Fitting a helical minibinder to a Streptomyces universal stress protein

The site on this Streptomyces universal stress protein poses a mixed chemical problem. Its loops and short helices present aromatic and aliphatic side chains beside charged ones, along with glycines that offer only backbone. A binder must cover the nonpolar surface while giving partners to the polar groups it takes out of water.

Target sequence, possibly one domain of the protein: MQNERKARRGRVVVGVDGEKGSTAVLQRAAEEARRRDATLVAVMVWSPFGGEYVERMFPCPELSASQEALARDTLDAQCERASLPNDVPVEQRVAKGVPGPVLTSLARGAEDLLVVGRKRRQVLRWLRHTVDKYCLQNAASRVLVVTAP

Starting binder, 93 residues: NEYLERYGGDIRKAQDAIAKDLKKAKRAVDVDKMYDLLIQMREVVEKMPPSEERENILEFLDDDIEEIKDYMEDPALRHRLFKLSMAHNLNNQ

Here is the predicted structure of the unmutated complex.
């Protein structure tokens, strides 16, 4: 019953990918959550290894469980490394899917903020939609893109 | 194609054998073997009679081949696979 009142302040949803710079993104999101008197929701998104055809034809529940466990451990380690403030409520969530769609589905409220990191340099074989560009184009909430130092 | 050679050009037998080996390679998180097997599966599917099913399978295979290739060629992605392989092996002890 008492927890229902915190949902009215909105949430700061931050996507964490476990790469270098994740702590900076987490720290900035925590500062925003404190400023807004909101809950920080740290989300790590994972997808089944091998691609959609291989997963559909050859599902491996044990490998998927290992992927989920690794994602949870990575998220927990990143949150610890970020030394997040004690006065900000933090939820950790691991979600299966594609990062952009998952993140935008979680940050749907008018008072929500979606925080994602920007990759400054990538070697890409094909042009791919980055998470930050997808979120900017598709989110119902405001989006903050953090460029790591 | 070693599978077509092994089975005298029998497309179905080659597909079935590749599928068994691909399942095993995925469980082992063996991306190099998965790539080789996906390429060979594509070659076998290319020999199917023309059909909408054939084209759909080729499209799905190409998508997965590109994903696997990214894991093989990007050092950061390959490092992620190494961590997954270690975690997966520990969970199965």

All structures and outcomes here are computed predictions, and none is a laboratory measurement. Every replacement is in the binder, and each variant is made from and compared with the running best, initially the starting design.

The first variant combines Lys26Ile, Met34Tyr and Asn91Leu. Lys26 forms a salt bridge with target Glu55, hydrogen-bonds to the backbone of target Phe58 and lies against target Val54 and Leu63. Met34 touches target Phe49, and Asn91 hydrogen-bonds to target Ser66. The variant is expected to be a much weaker binder, with no reliable placement. Isoleucine and leucine cannot supply those polar bonds, a plausible cause, although the larger tyrosine may contribute.

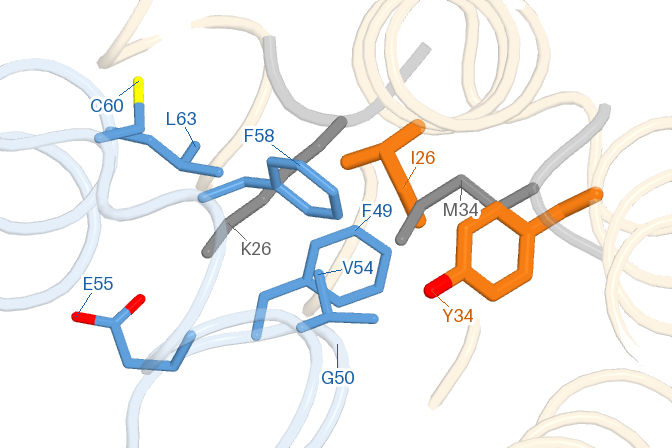
Lys26Ile and Met34Tyr are overlaid on the earlier pose near target Phe49, Glu55 and Phe58, with old side chains gray, new ones orange and target residues blue. Only one of the repeated predictions is pictured each time, with dashes for its possible hydrogen bonds; the description keeps to bonds found in a majority of the models.

Lys26Glu changes the same lysine, together with Glu66Gln and Arg80Glu. Glu66 has no steady partner, while Arg80 pairs with target Glu19 and bonds to the backbone of target Asp17. The combination is computed to be strongly unfavorable and has no dependable pose. Both charge reversals put an acid where an acid was the partner, so repulsion is a likely explanation.

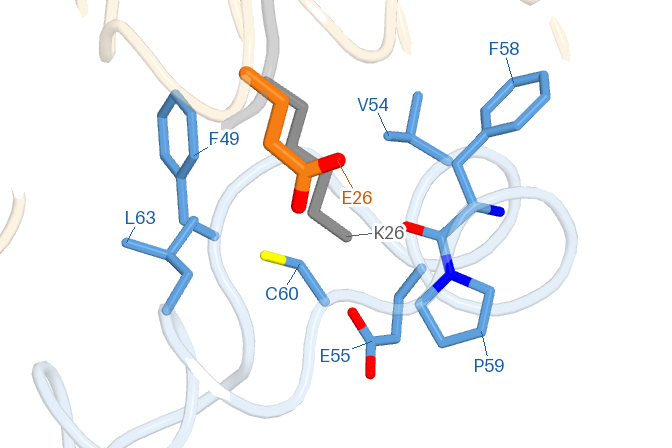
Lys26Glu is overlaid on the earlier pose beside target Glu55 and Phe58.

Leu38Gln alters a helix 3 residue resting on target Val54, and Glu66Arg accompanies it. Predicted binding is about unchanged, and neither is kept. Gln38 only grazes target Gly50 and Val54, and Arg66 finds no lasting partner, suggesting that neither position matters much in this design.

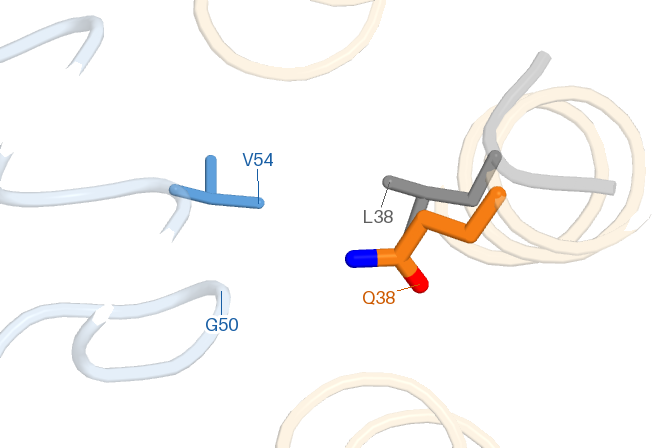
Leu38Gln is shown with target Gly50 and Val54.

Glu66Arg next appears with Asp64Glu. Asp64, on helix 4, lies against target Gly51, Tyr53 and Val54 and hydrogen-bonds to the backbone of target Glu52, Tyr53 and Val54. This variant is expected to bind far more weakly and cannot be placed with confidence. Since Arg66 was tolerated before, suspicion falls on Glu64. Backbone NH groups at the start of a helix welcome a carboxylate, but an extra methylene probably carries it out of position.

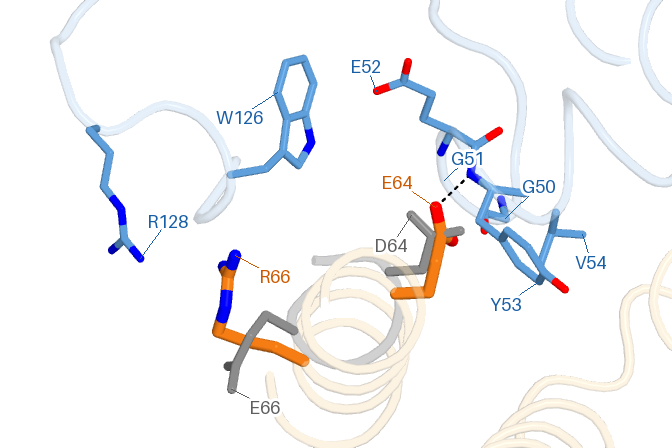
Asp64Glu and Glu66Arg are shown with target Gly50 through Val54, Trp126 and Arg128.

Another variant joins Asp64Glu to Glu67Arg and Glu73Ala. Glu67 bonds to the backbone of target Gly51, and Glu73 makes no steady contact. The set is computed to be highly unfavorable, leaving the pose uncertain. That fits a need for aspartate at 64, but says little about the other replacements.

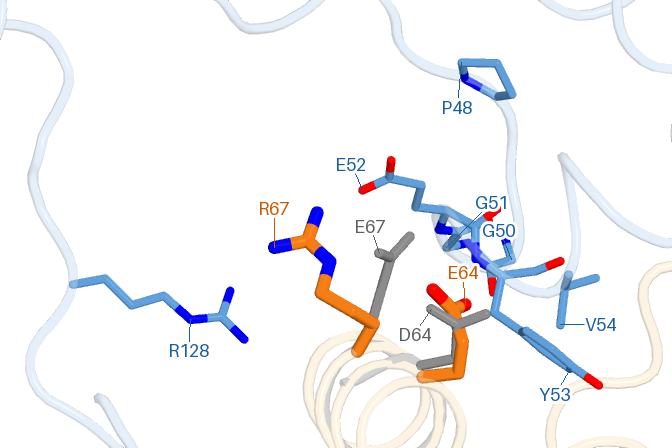
Asp64Glu and Glu67Arg are overlaid on the earlier pose near target Pro48 and Gly50 through Val54.

Lys23Phe, Val31Leu and Glu66Leu change peripheral residues: Lys23 brushes target Phe58, Val31 brushes target Phe49, and Glu66 has no partner. A weaker binder is expected. Phe23 and Leu31 now sit firmly against those rings, Leu66 skims target Arg128, and binder Asp70 pairs with target Arg125. However, binder Tyr71 loses target Phe49, so the added packing may come at the expense of an existing fit.

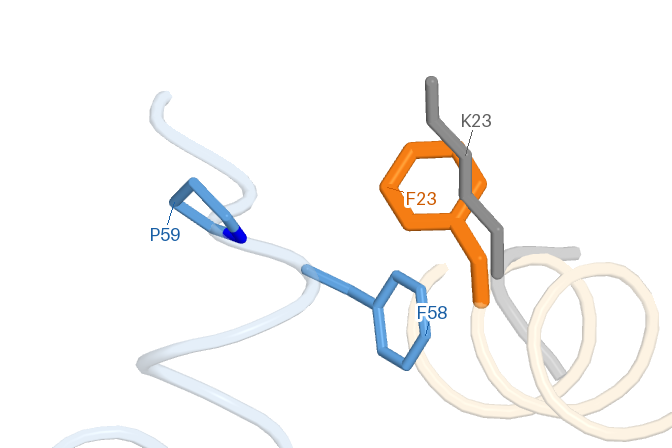
Lys23Phe is shown beside target Phe58 and Pro59.

Leu22Arg, Leu81Phe and Leu84His each replace a leucine. Leu22 touches target Phe58, Leu81 touches target Phe49, and Leu84 lies across target Leu63, Ser66 and Gln67. The result is computed to be very unfavorable, with no trustworthy pose. Added charge, bulk or polarity could each disturb these largely nonpolar contacts.

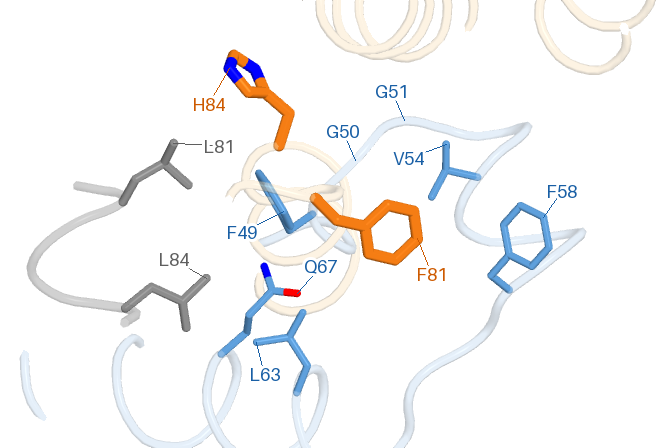
Leu84His and Leu81Phe are overlaid on the earlier pose near target Phe49, Leu63 and Gln67.

Leu61Phe enlarges a residue lying against target Tyr53, while Asp64His and Arg80Met replace residues bonded to target backbone. This variant is expected to be a far weaker binder and has no settled placement. Histidine, like glutamate, probably cannot reproduce aspartate's geometry, though all three changes may share the cost.

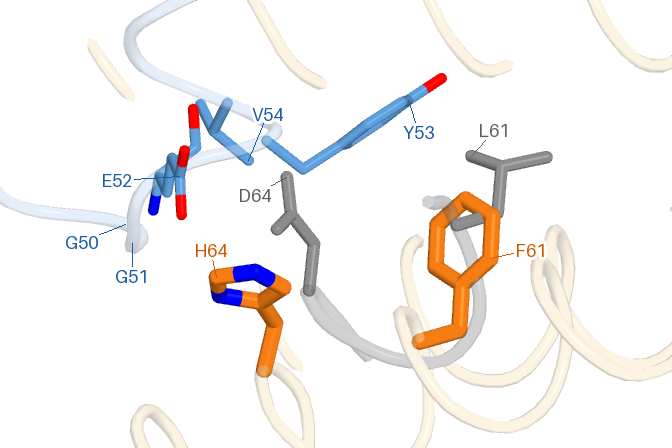
Asp64His and Leu61Phe are shown with target Gly50 through Val54.

Phe60Ile, Arg80Lys and Lys83Trp come next. Phe60 contacts target Tyr53, Arg80 holds target Asp17 and Glu19, and Lys83 rests on target Leu70. The combination is computed to be unfavorable. Its pose is too uncertain for contacts to explain the decline.

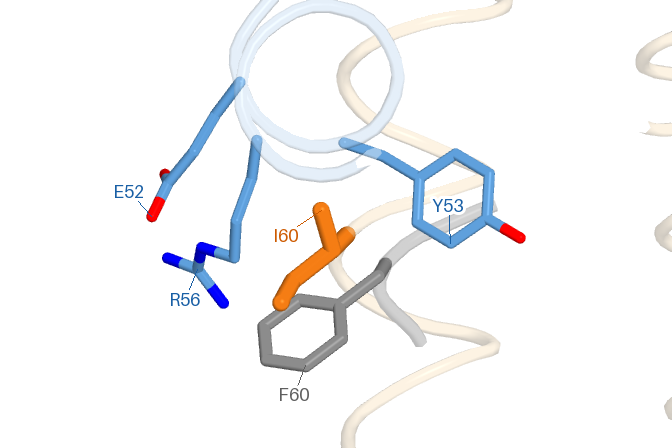
Phe60Ile is shown near target Glu52, Tyr53 and Arg56.

Lys26Arg preserves the charge facing target Glu55, and Glu73Trp changes a residue without a partner. The pair is expected to make a weaker binder. Yet Arg26 keeps the lysine's interactions and adds a bond to the backbone of target Phe49, a residue that binder Leu84 now also touches. Trp73 stays unengaged. These contacts do not account for the outcome.

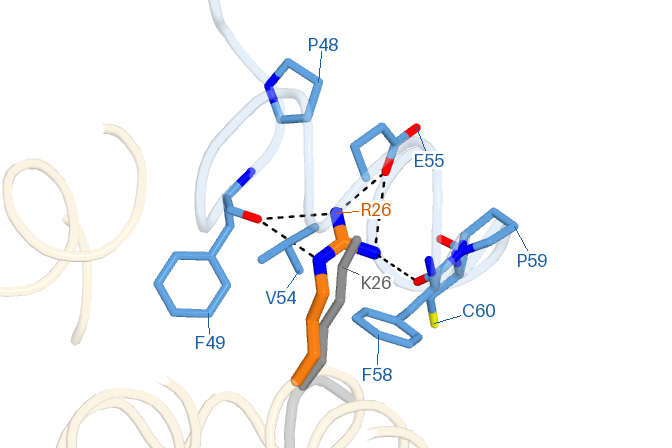
Lys26Arg is shown with target Phe49, Glu55 and Phe58.

Phe60Val, Glu66Met and His88Tyr alter the contact with target Tyr53, the unpartnered glutamate, and a histidine that touches target Glu62 and Leu63 and bonds to target Ser66. The computed effect is roughly neutral, so the running best stays. Val60 touches target Glu52 and Tyr53, Met66 grazes target Arg125, and Tyr88 keeps the packing without the hydrogen bond. These positions seem to allow some latitude.

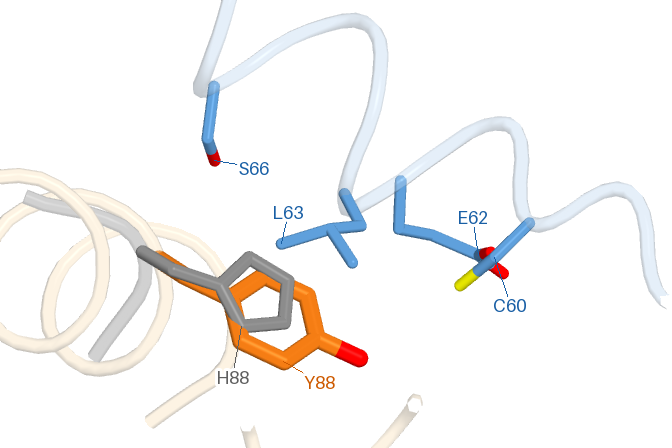
His88Tyr is shown beside target Glu62, Leu63 and Ser66.

Glu67Gln changes the residue bonded to the backbone of target Gly51, and Phe82Glu changes one with no steady target contact. The pair is computed to be favorable and becomes the running best. Gln67 bonds to the backbone of target Pro48, Gly50 and Gly51. Binder Asp64 gains contact with target Gly50, while binder Lys26 loses target Val54. An amide can donate as well as accept hydrogen bonds, which probably suits this loop. Glu82 remains unpartnered, but its contribution cannot be separated.

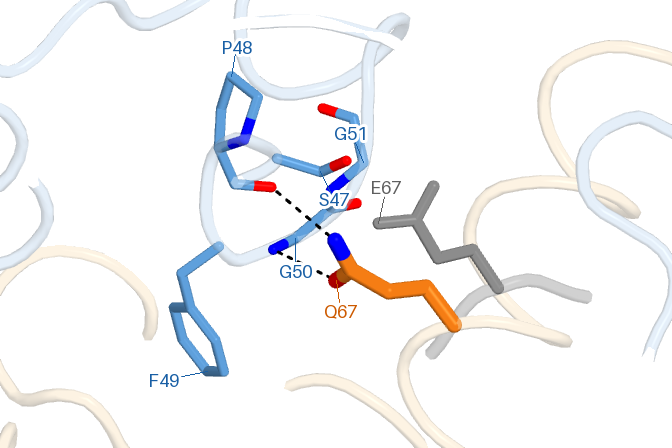
Glu67Gln is shown against target Ser47 through Gly51.

Asp70Arg, Ala76Glu and Arg80Gln follow. Asp70, which touched target Trp126 at the start, now has no steady contact, nor does Ala76. Arg80 retains only its bond to the backbone of target Asp17. The variant is expected to be a stronger binder, and all three replacements are carried forward. Arg70 lies against target Leu124 and Trp126, and binder Lys69 and Glu73 also engage that tryptophan, Glu73 with a hydrogen bond. Glu76 touches target Glu19 and Lys20 and bonds to the latter's backbone, despite the like charge on Glu19. Gln80 preserves the Asp17 bond. Wider coverage of these loops probably explains the gain.

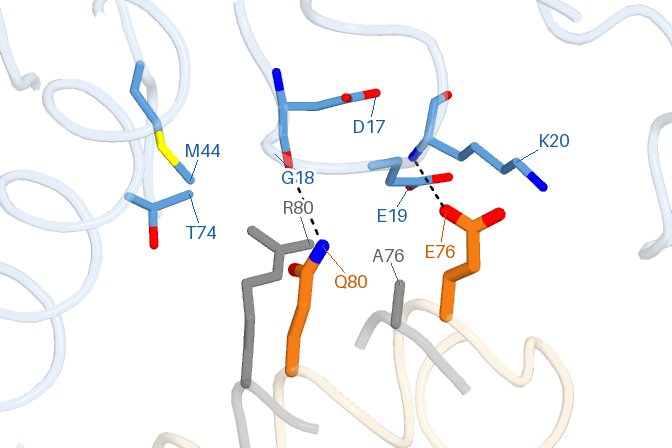
Arg80Gln and Ala76Glu are shown near target Asp17 through Lys20.

Phe60Asp, Glu66Asp and His88Phe are made in this new background. Phe60 touches target Tyr53, Glu66 now reaches target Trp126 and Leu127, and His88 still bonds to target Ser66. The changes are computed to be unfavorable. Asp60 keeps Tyr53 and gains a salt bridge to target Arg56, Asp66 loses its partners, and Phe88 packs without hydrogen bonding. Tyr88 lost that bond without evident cost, so the shorter reach at 66 or the charge at 60 seems the likelier cause.

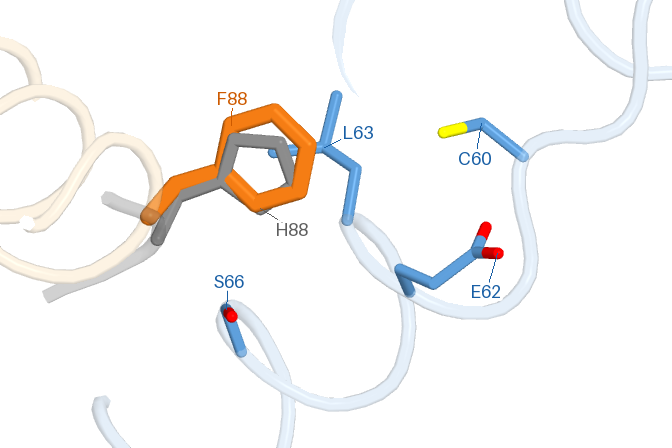
His88Phe is shown with target Glu62, Leu63 and Ser66.

Glu76Tyr replaces the residue against target Glu19 and Lys20, while Leu81Phe enlarges the one on target Phe49. The expected result is a weaker binder. Tyr76 touches target Gly18 and Glu19, bonding to the glycine's backbone, and Phe81 keeps Phe49. Binder Gln80 loses target Asp17, however, and binder Lys83 loses target Leu70. The larger rings may displace helix 5.

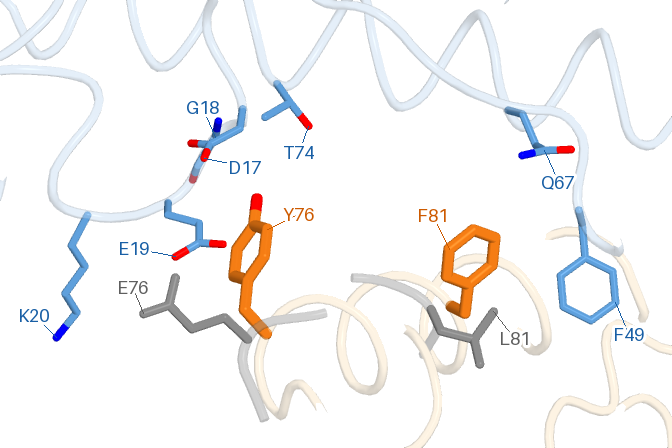
Glu76Tyr and Leu81Phe are shown near target Asp17 through Lys20 and Phe49.

Lys26Val, Glu73Leu and Leu81Tyr change the partners of target Glu55, Trp126 and Phe49, respectively. Together they are computed to be strongly unfavorable. Val26 touches only target Val54, Leu73 disengages, and Tyr81 scarcely reaches Phe49. Some packing appears elsewhere, but binder Ile57 loses target Tyr53, binder Glu66 loses target Trp126, and binder Gln67 loses its bond to target Gly50. The new nonpolar contacts apparently cannot compensate.

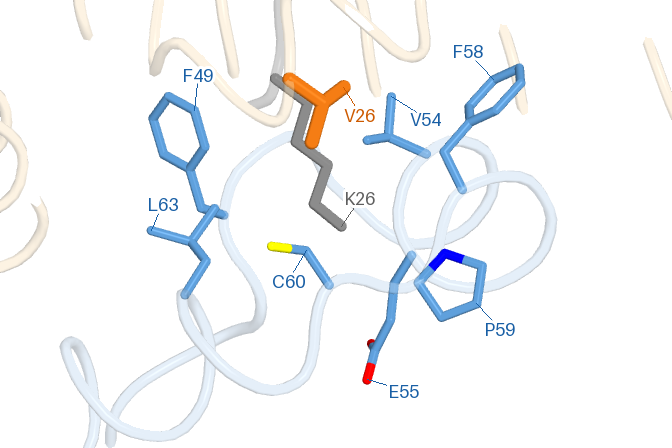
Lys26Val is shown near target Val54, Glu55 and Phe58.

Lys23Arg changes a residue now resting on target Phe58, and Arg70Asp reverts the one against target Leu124 and Trp126. This variant is expected to be a weaker binder. Arg23 keeps Phe58, and Asp70 forms a salt bridge with target Arg125. Binder Lys69 and Glu73 both lose target Trp126, and Lys69 ends up near the like charge of Arg125. This suggests that Arg70 helps organize a tryptophan contact worth more than the new ion pair.

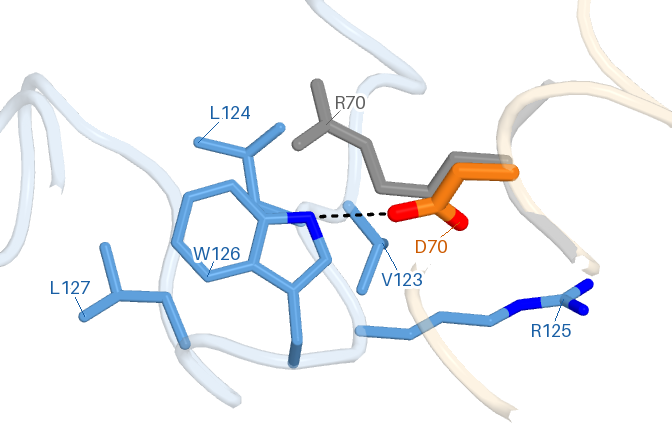
Arg70Asp is shown beside target Val123 through Leu127.

Lys69Leu and Asn91Tyr replace a residue touching target Trp126 and one bonded to target Ser66. The pair is computed to be unfavorable. Leu69 still touches the tryptophan, but binder Arg70 shifts from it to target Leu127, and Tyr91 has no steady partner. Either loss could be responsible.

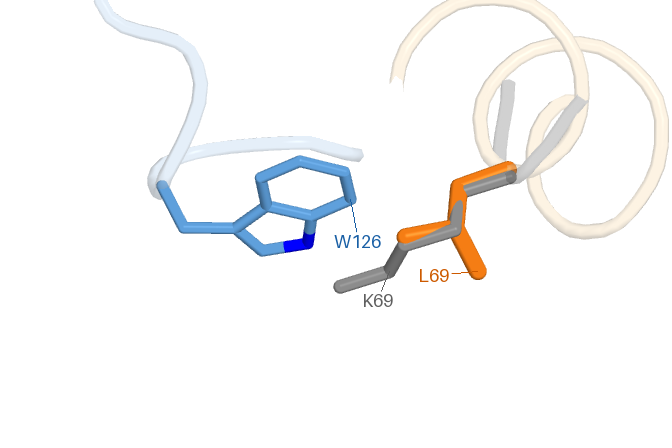
Lys69Leu is shown against target Trp126.

The overall best design carries Glu67Gln, Asp70Arg, Ala76Glu, Arg80Gln and Phe82Glu. It is expected to be a much stronger binder than the start, and its interface is predicted with confidence.

Final binder: NEYLERYGGDIRKAQDAIAKDLKKAKRAVDVDKMYDLLIQMREVVEKMPPSEERENILEFLDDDIEQIKRYMEDPELRHQLEKLSMAHNLNNQ

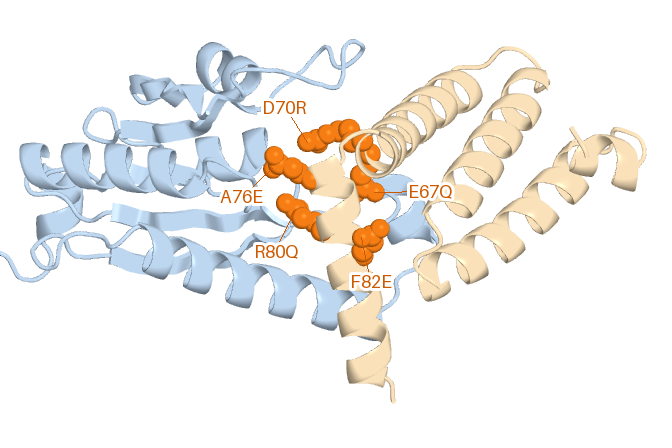
The final complex shows the target in pale blue and the binder in pale orange, with side chains that differ from the start as orange spheres.

The predictions favor precise polar contacts to this target's backbone: a short carboxylate at binder position 64 for target Glu52 through Val54, an amide at 67 for the target's Pro48 to Gly51 loop, and lysine at 26 for target Glu55 and Phe58. Around these, the best design covers target Phe49 with Val29, Met34, Ile68, Tyr71 and Leu81, target Tyr53 with Ile57, Phe60 and Leu61, and target Leu63 with Leu84 and His88.

At the edges, the predictions favor long polar side chains at binder positions 66, 69, 70 and 73 around target Trp126, Glu76 and Gln80 against the target's Asp17 to Lys20 loop, and Asn91 for target Ser66. They argue against lengthening Asp64, removing the positive charge at 26, placing an aromatic ring at 81, or trading the tryptophan contacts for a salt bridge. Because replacements came in groups, these preferences remain inferences, with the firmest support for aspartate at 64.